Designing a nanobody against a chromo domain-containing protein

The target is a eukaryotic chromo domain-containing protein, possibly just one domain of it: MAGAAVENGGEDKRAAEGGMNADESPYSEGDRVMIPLHSLIYEAKIEKSAFDSKNGWKYFVHYMGWNKKYDEWMPYASLKKFDDSVKLTKPRQQGAQQKKRKREVSDEDFENMCKISLPTLMKNKLVEEWDAITRDGKLIDLPKTKEATVGQILAQFEELVESREPWPEICSGLKGYFNKTLKTMLLYPQEREQADKLLKGKTLPSDVYGAEHLVRLFLKLPAILPYTNLNEESLVALVARLQSIVTFIKEQAATLYDEL

The starting nanobody, numbered sequentially along its chain, is: QVQLVESGGGLVQAGGSLRLSCAASGYTSSIDYTGWYRQAPGKERELVAGIGSDDGSTYYADSVKGRFTISRDNAKNTVYLQMNSLKPEDTAVYYCAAFEFSAWFYVYWGQGTQVTVSS

This is the structural model for those sequences.
Amino acid sequence: MAGAAVENGGEDKRAAEGGMNADESPYSEGDRVMIPLHSLIYEAKIEKSAFDSKNGWKYFVHYMGWNKKYDEWMPYASLKKFDDSVKLTKPRQQGAQQKKRKREVSDEDFENMCKISLPTLMKNKLVEEWDAITRDGKLIDLPKTKEATVGQILAQFEELVESREPWPEICSGLKGYFNKTLKTMLLYPQEREQADKLLKGKTLPSDVYGAEHLVRLFLKLPAILPYTNLNEESLVALVARLQSIVTFIKEQAATLYDEL
Amino acid sequence: QVQLVESGGGLVQAGGSLRLSCAASGYTSSIDYTGWYRQAPGKERELVAGIGSDDGSTYYADSVKGRFTISRDNAKNTVYLQMNSLKPEDTAVYYCAAFEFSAWFYVYWGQGTQVTVSS
Repeated sequence: MAGAAVENGGEDKRAAEGGMNADESPYSEGDRVMIPLHSLIYEAKIEKSAFDSKNGWKYFVHYMGWNKKYDEWMPYASLKKFDDSVKLTKPRQQGAQQKKRKREVSDEDFENMCKISLPTLMKNKLVEEWDAITRDGKLIDLPKTKEATVGQILAQFEELVESREPWPEICSGLKGYFNKTLKTMLLYPQEREQADKLLKGKTLPSDVYGAEHLVRLFLKLPAILPYTNLNEESLVALVARLQSIVTFIKEQAATLYDEL
Repeated sequence: QVQLVESGGGLVQAGGSLRLSCAASGYTSSIDYTGWYRQAPGKERELVAGIGSDDGSTYYADSVKGRFTISRDNAKNTVYLQMNSLKPEDTAVYYCAAFEFSAWFYVYWGQGTQVTVSS
């Protein structure tokens, strides 16, 4: 069994590969970097750096063209060297103006129209999870029971609405987005090793993970939804439908959430 | 940036009351949830109460339910924790924490205020 880190002679190979060398940061303050999120790539600037003896270098990044409230700490592995040839994602405001759409509301108000409202029960669960995972190193027990997986949650919801249009497409799309984004957007760094072990081969995140992680996707969607090809009317309708799924999860919370 | 300043702590006899305040300044419109944590020496911090920014709905830990009340004054950007029927077990440093979910759960912390409940 290879449970312990393997040290080789000479320079530490881990430091050369992943920014684990405390004496040499791979990126400097002011550097331009690219950050892949979803299937999109964002330009960012390094504002601060810090070394964590457990996890190596991390960087506080500012997403170029975005509000500073989105600035965040990112591990070295989440960054890519800036490459001028790569198509970069721009804020929705610039894209909407470029398409010359007649939008009566500001970009901030449009983003608020895409906000998915979470009940305080779920907000509290998110805070408790953050605390337990990031401070205490605890993990949610996985795989979830069969009835509590994301796939099963969405199947149960679809059955409740008797597969009426447009629900099959919405549930299928949400499940697909969850599977595509789980490892890149929905995990704390502390959860990544667990995911690597569980998601080998053909195993889909939606067959392993449950409500705790699906709710994290709902937090991320308002930042993503304005940059789809959907018009304002379709986005409002989609948000309302996603809100119904949130309500279903709330009503089933006792069976869907695990205690930490 | 958001800055939080707690006040209202002190020494009180068991059965007494204290009211803690958490005054926020800066970009407070980005806060999704404000919570009160407490931490005694040698123990992990505990979330004792929380309040959501959108609808003002509240959460309480079982250990304080019925005794503590969290509330918000939006005009003052201040969150309060009314602590009644205090017990020696409530002795701790109390911290206000403000959460910005969209910024990867970015958390702003106050400096803390000591609450000591004597027998």

Every structure here is predicted, and every verdict on binding is computed from those structures rather than measured.

The W104F variant is predicted to bind about as well as the starting sequence. In CDR3, Trp104 only grazes the target's Lys220, whereas the smaller Phe104 rests against it. The pose shifts, so that the binder's Ser57 gains a hydrogen bond to target Thr120 while its Tyr33 loses packing on target Asn124. These effects may cancel, and the parent sequence keeps Trp104.

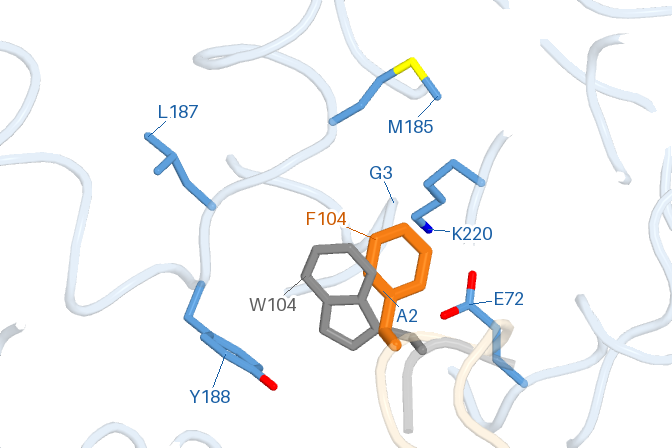
W104F, with the old side chain in gray, the new one in orange, and target residues including Met185, Tyr188 and Lys220 in blue. Throughout, dashed lines are the polar contacts of just the one model drawn; some don't hold up in repeat predictions, and the text doesn't count them.

What S30R and A103Y do together is boost predicted binding. In CDR1, neither Ser30 nor Arg30 holds a steady contact. In CDR3, Ala103 has none either, but Tyr103 packs against the target's Met185, Lys220 and Ala223, and its backbone hydrogen-bonds to Lys220. An aromatic ring suits these nonpolar surfaces, which include the hydrocarbon stem of the lysine. That is a plausible source of the gain, although neither change is tested alone. Both enter the parent sequence.

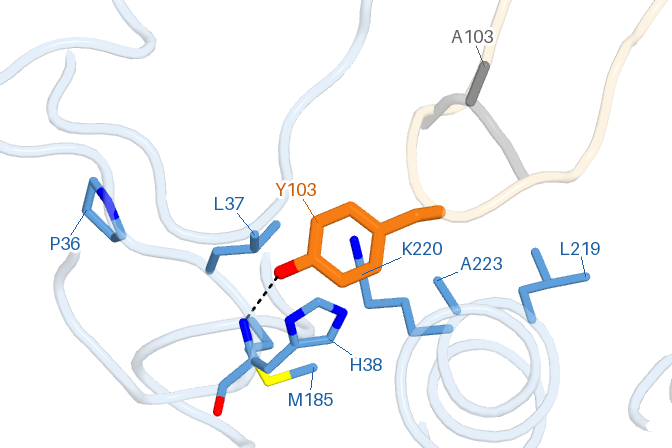
A103Y near target Met185, Lys220 and Ala223, with the old binder laid onto the new pose.

The V107L variant's modelled grip on the target is far looser than its parent's. Both valine and leucine at this CDR3 position pack on the target's Trp130, but the pose shifts and the binder's Tyr103 loses touch with target Met185. The longer side chain may fit poorly and displace the loop, though the contacts hardly explain so large a drop. Val107 stays.

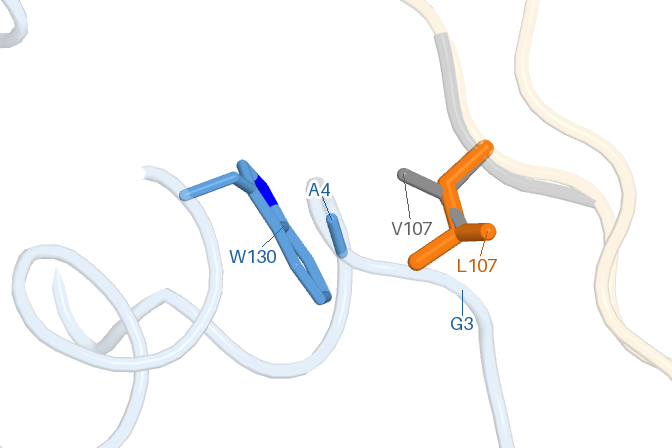
V107L beside target Trp130, with the old binder laid onto the new pose.

With Y103F and Y106Q, both in CDR3, predicted affinity decreases. Phe103 keeps the packing on the target's Met185, Lys220 and Ala223 and adds Trp66 and Ile224, but the backbone hydrogen bond to Lys220 disappears. Tyr106 leans on target Val6, whereas Gln106 finds no steady partner. The shifted pose also brings the binder's Arg30 and Trp104 onto the target, so new contacts are no guarantee of improvement. We cannot tell which change is responsible, and neither is kept.

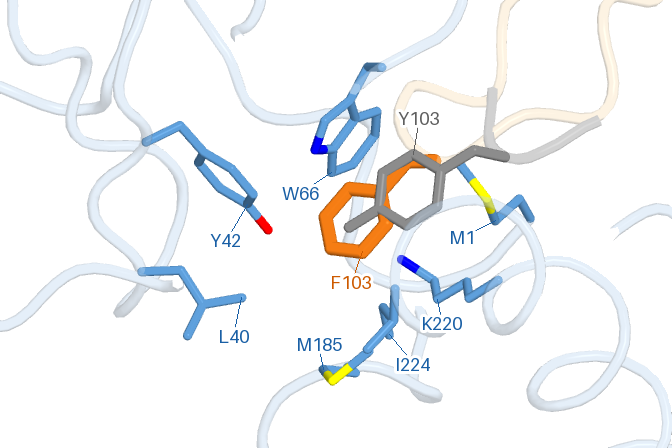
Y103F among target Trp66, Met185, Lys220 and Ile224.

The Y59G variant is expected to bind worse than the parent sequence. Tyr59, in CDR2, packs on the target's Asn124 and hydrogen-bonds to Glu128, while glycine merely brushes Thr120 and Asn124. Removing the ring probably leaves this part of the target helix poorly covered, and the change is dropped.

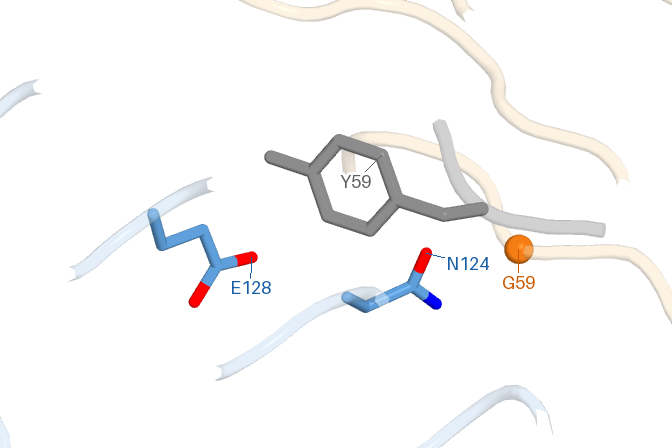
Y59G next to target Asn124 and Glu128.

What Y33K does is sharply reduce predicted binding. Tyr33, in CDR1, lies across the target's Thr120, Lys123, Asn124 and Val127 and hydrogen-bonds to Asn124. The lysine variant yields no reliable pose, so its contacts are unknown. We can infer that a flexible chain replaces the broad ring badly, and a positive charge beside target Lys123 may add to the trouble. The parent sequence retains Tyr33.

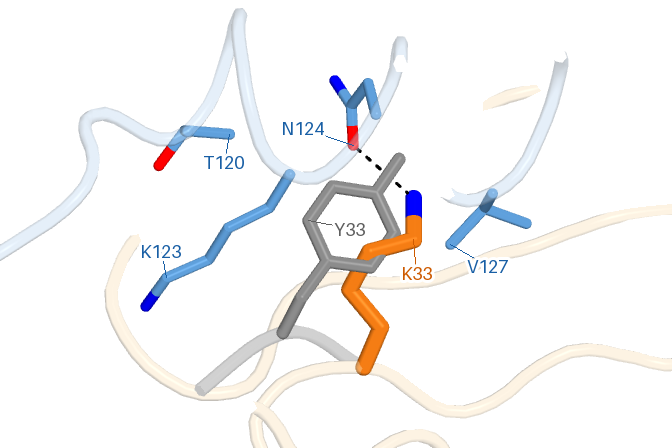
Y33K with target Thr120, Lys123, Asn124 and Val127.

The Y108R variant's computed grip is looser than the parent's. Neither side chain at this CDR3 position touches the target consistently, yet the pose moves and the binder's Tyr103 no longer packs on target Met185 or Lys220. The effect seems indirect, perhaps acting through the shape of the loop. Tyr108 remains.

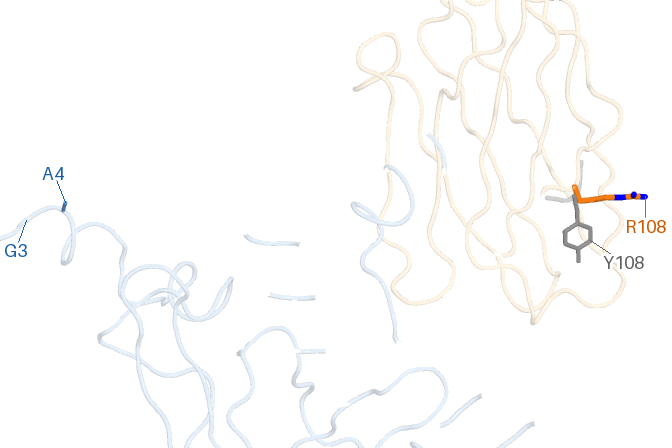
Y108R near target Gly3 and Ala4.

With S102L and Y106W, again in CDR3, predicted affinity is roughly maintained. Ser102 scarcely reaches the target's Leu219, whereas Leu102 packs on Glu111 and Pro222. Trp106 gives up the tyrosine's contact with target Val6. Meanwhile the binder's Phe105 gains target Leu126, and Tyr103 trades its hold on Met185 and Lys220 for a hydrogen bond to target Glu111. This looks like an even exchange, and the parent sequence is unchanged.

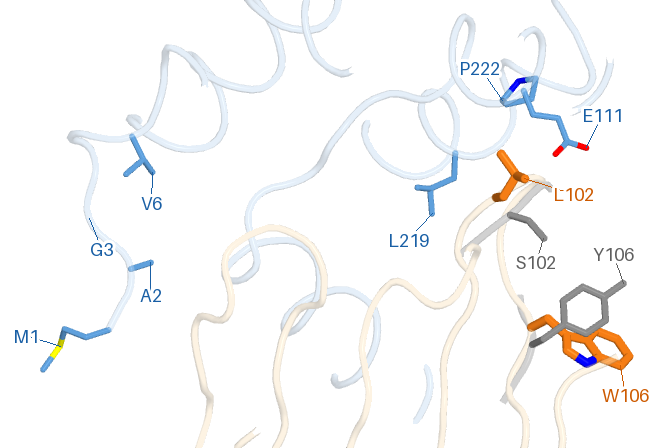
S102L and Y106W with target Val6, Glu111, Leu219 and Pro222.

The Y59W variant is predicted to bind better than its parent. Tryptophan still packs on the target's Asn124 and now hydrogen-bonds to it, while the tyrosine's bond to Glu128 is gone. Taken with Y59G, this suggests that a large ring over Asn124 matters more than reaching Glu128. The indole offers both a broad face and an NH donor. Trp59 joins the parent sequence.

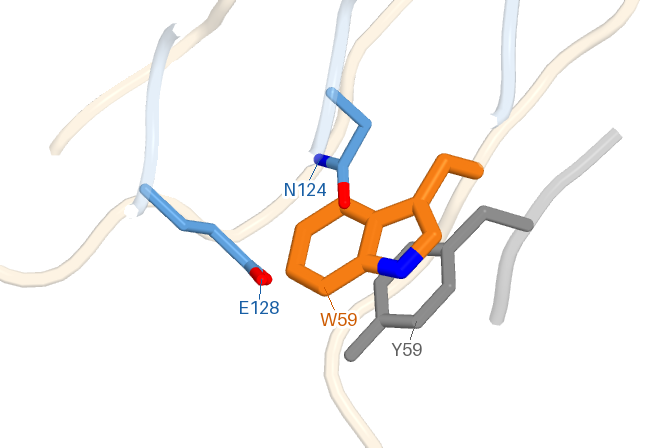
Y59W next to target Asn124 and Glu128.

What Y33A and F99A do together is greatly reduce modelled binding. Ala33 keeps only its packing on the target's Lys123, giving up Thr120, Asn124 and Val127. In CDR3, Phe99 covers target Val127 and Trp130, but Ala99 just skims Val127. As the pose shifts, the binder's framework Tyr37 leaves target Asp131 for Val127 and Glu128. Stripping both rings probably hollows out the middle of the interface, though their shares cannot be separated. Both changes are discarded.

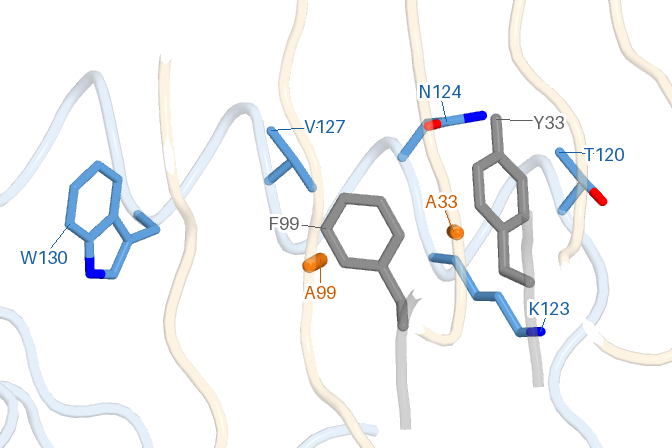
Y33A and F99A facing target Lys123, Asn124, Val127 and Trp130.

The T58A variant's predicted grip is tighter than the parent's. Thr58, in CDR2, has no steady contact, and Ala58 comes only faintly into touch with the target's Thr120. More happens elsewhere: the binder's Ser53 hydrogen-bonds to target Lys123, Asp54 packs on target Ser117, and the backbone of Arg45 bonds to target Arg135. The binder also loses packing on Thr120, from Tyr33 and Ser57, and on Val6, from Tyr106. The smaller residue may let CDR2 settle more favorably. Ala58 is carried forward.

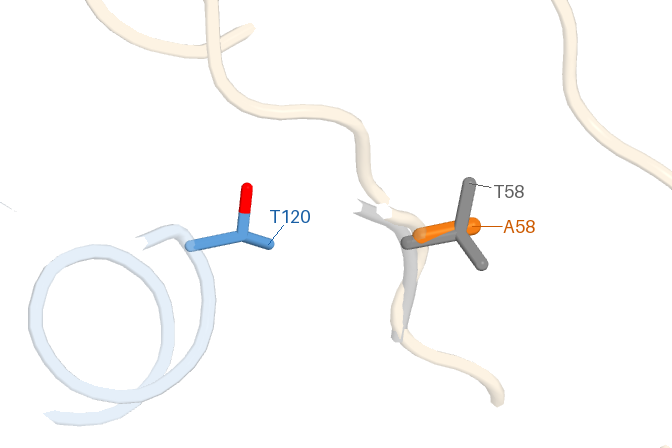
T58A near target Thr120, with the old binder laid onto the new pose.

With G50D and Y106Q, computed affinity decreases steeply. Gly50, in CDR2, lies lightly against the target's Thr120, whereas Asp50 forms a salt bridge with Lys123. Gln106 grazes target His38 and Trp130, where the tyrosine by now has no steady partner. However, the nanobody adopts a different pose altogether, so the salt bridge is no simple addition to the old interface. Aspartate may not fit where glycine sits, but Y106Q could also contribute. Neither is adopted.

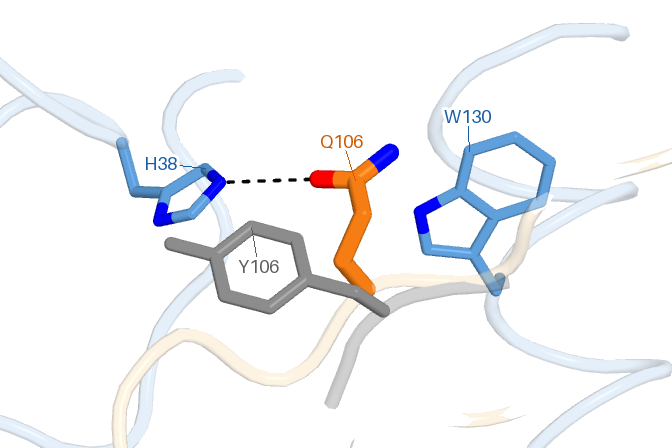
Y106Q near target His38 and Trp130, with the old binder laid onto the new pose.

The S57G variant is expected to bind about as well as the parent sequence. Ser57, in CDR2, hydrogen-bonds to the target's Thr120 through both backbone and side chain. Glycine preserves the backbone bond, which suggests that the hydroxyl adds little. With no clear gain, Ser57 stays.

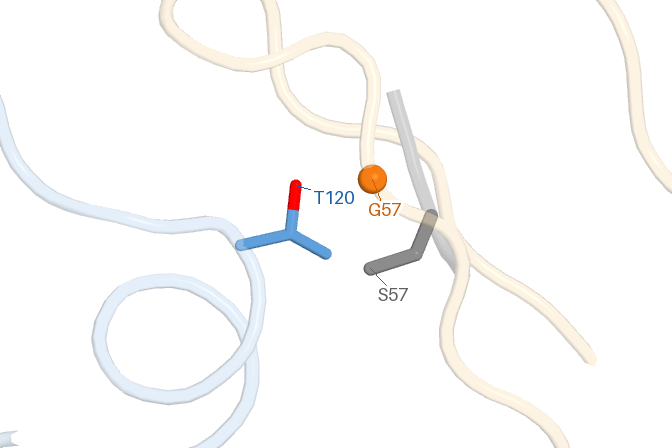
S57G beside target Thr120.

What E100D and W104F do is leave predicted binding much as it was. Neither acidic residue at position 100 of CDR3 engages the target steadily, while Phe104 again packs on target Lys220, where tryptophan has no lasting contact. The binder's Phe105 gains target Leu126 and Val127, but Tyr103 loses target Ala223. These shifts appear to balance, and the parent sequence stands.

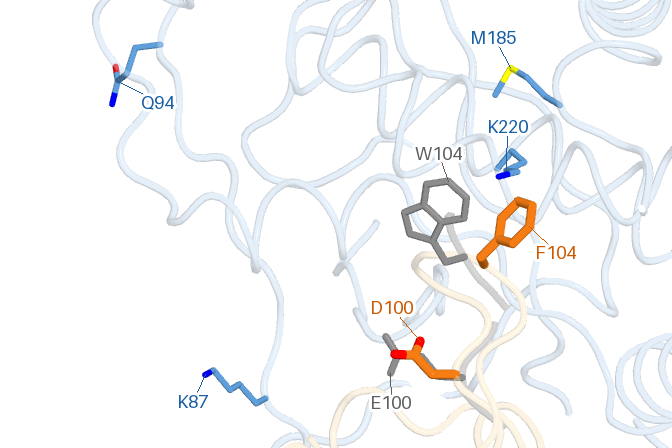
E100D and W104F with target residues including Met185 and Lys220.

The best design overall carries S30R, T58A, Y59W and A103Y. It is predicted to bind far better than the starting nanobody, with a confidently modelled interface in which Arg30 now forms a salt bridge with the target's Glu108.

Its sequence is: QVQLVESGGGLVQAGGSLRLSCAASGYTSRIDYTGWYRQAPGKERELVAGIGSDDGSAWYADSVKGRFTISRDNAKNTVYLQMNSLKPEDTAVYYCAAFEFSYWFYVYWGQGTQVTVSS

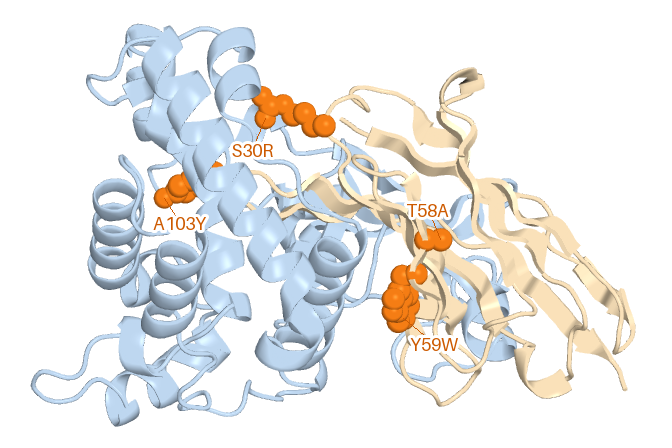
The whole final complex, with the target in pale blue, the binder in pale orange, and side chains that differ from the start as orange spheres.

For this target, the predictions favor aromatic coverage of the helix running from Thr120 to Asp131. On the binder, Tyr33 and Trp59 supply rings that also hydrogen-bond to target Asn124. Phe99 and Phe101 cover target Val127, while Phe99, Phe105, Trp109 and the compact Val107 gather around target Trp130. Tyr103 extends the interface to target Met185, Lys220 and Ala223.

Around this core, the models favor complementary polar groups. The binder's Asp32 and Asp54 pair with target Lys123, its Arg45 pairs with target Asp131, and its CDR2 hydrogen-bonds to target Thr120, with alanine preferred to threonine at binder position 58. They argue against lysine at binder position 33, glycine at 59, leucine at 107 and arginine at 108, and against the pairs Y33A with F99A, Y103F with Y106Q, and G50D with Y106Q. A new contact is expected to help little if it comes at the cost of the existing fit.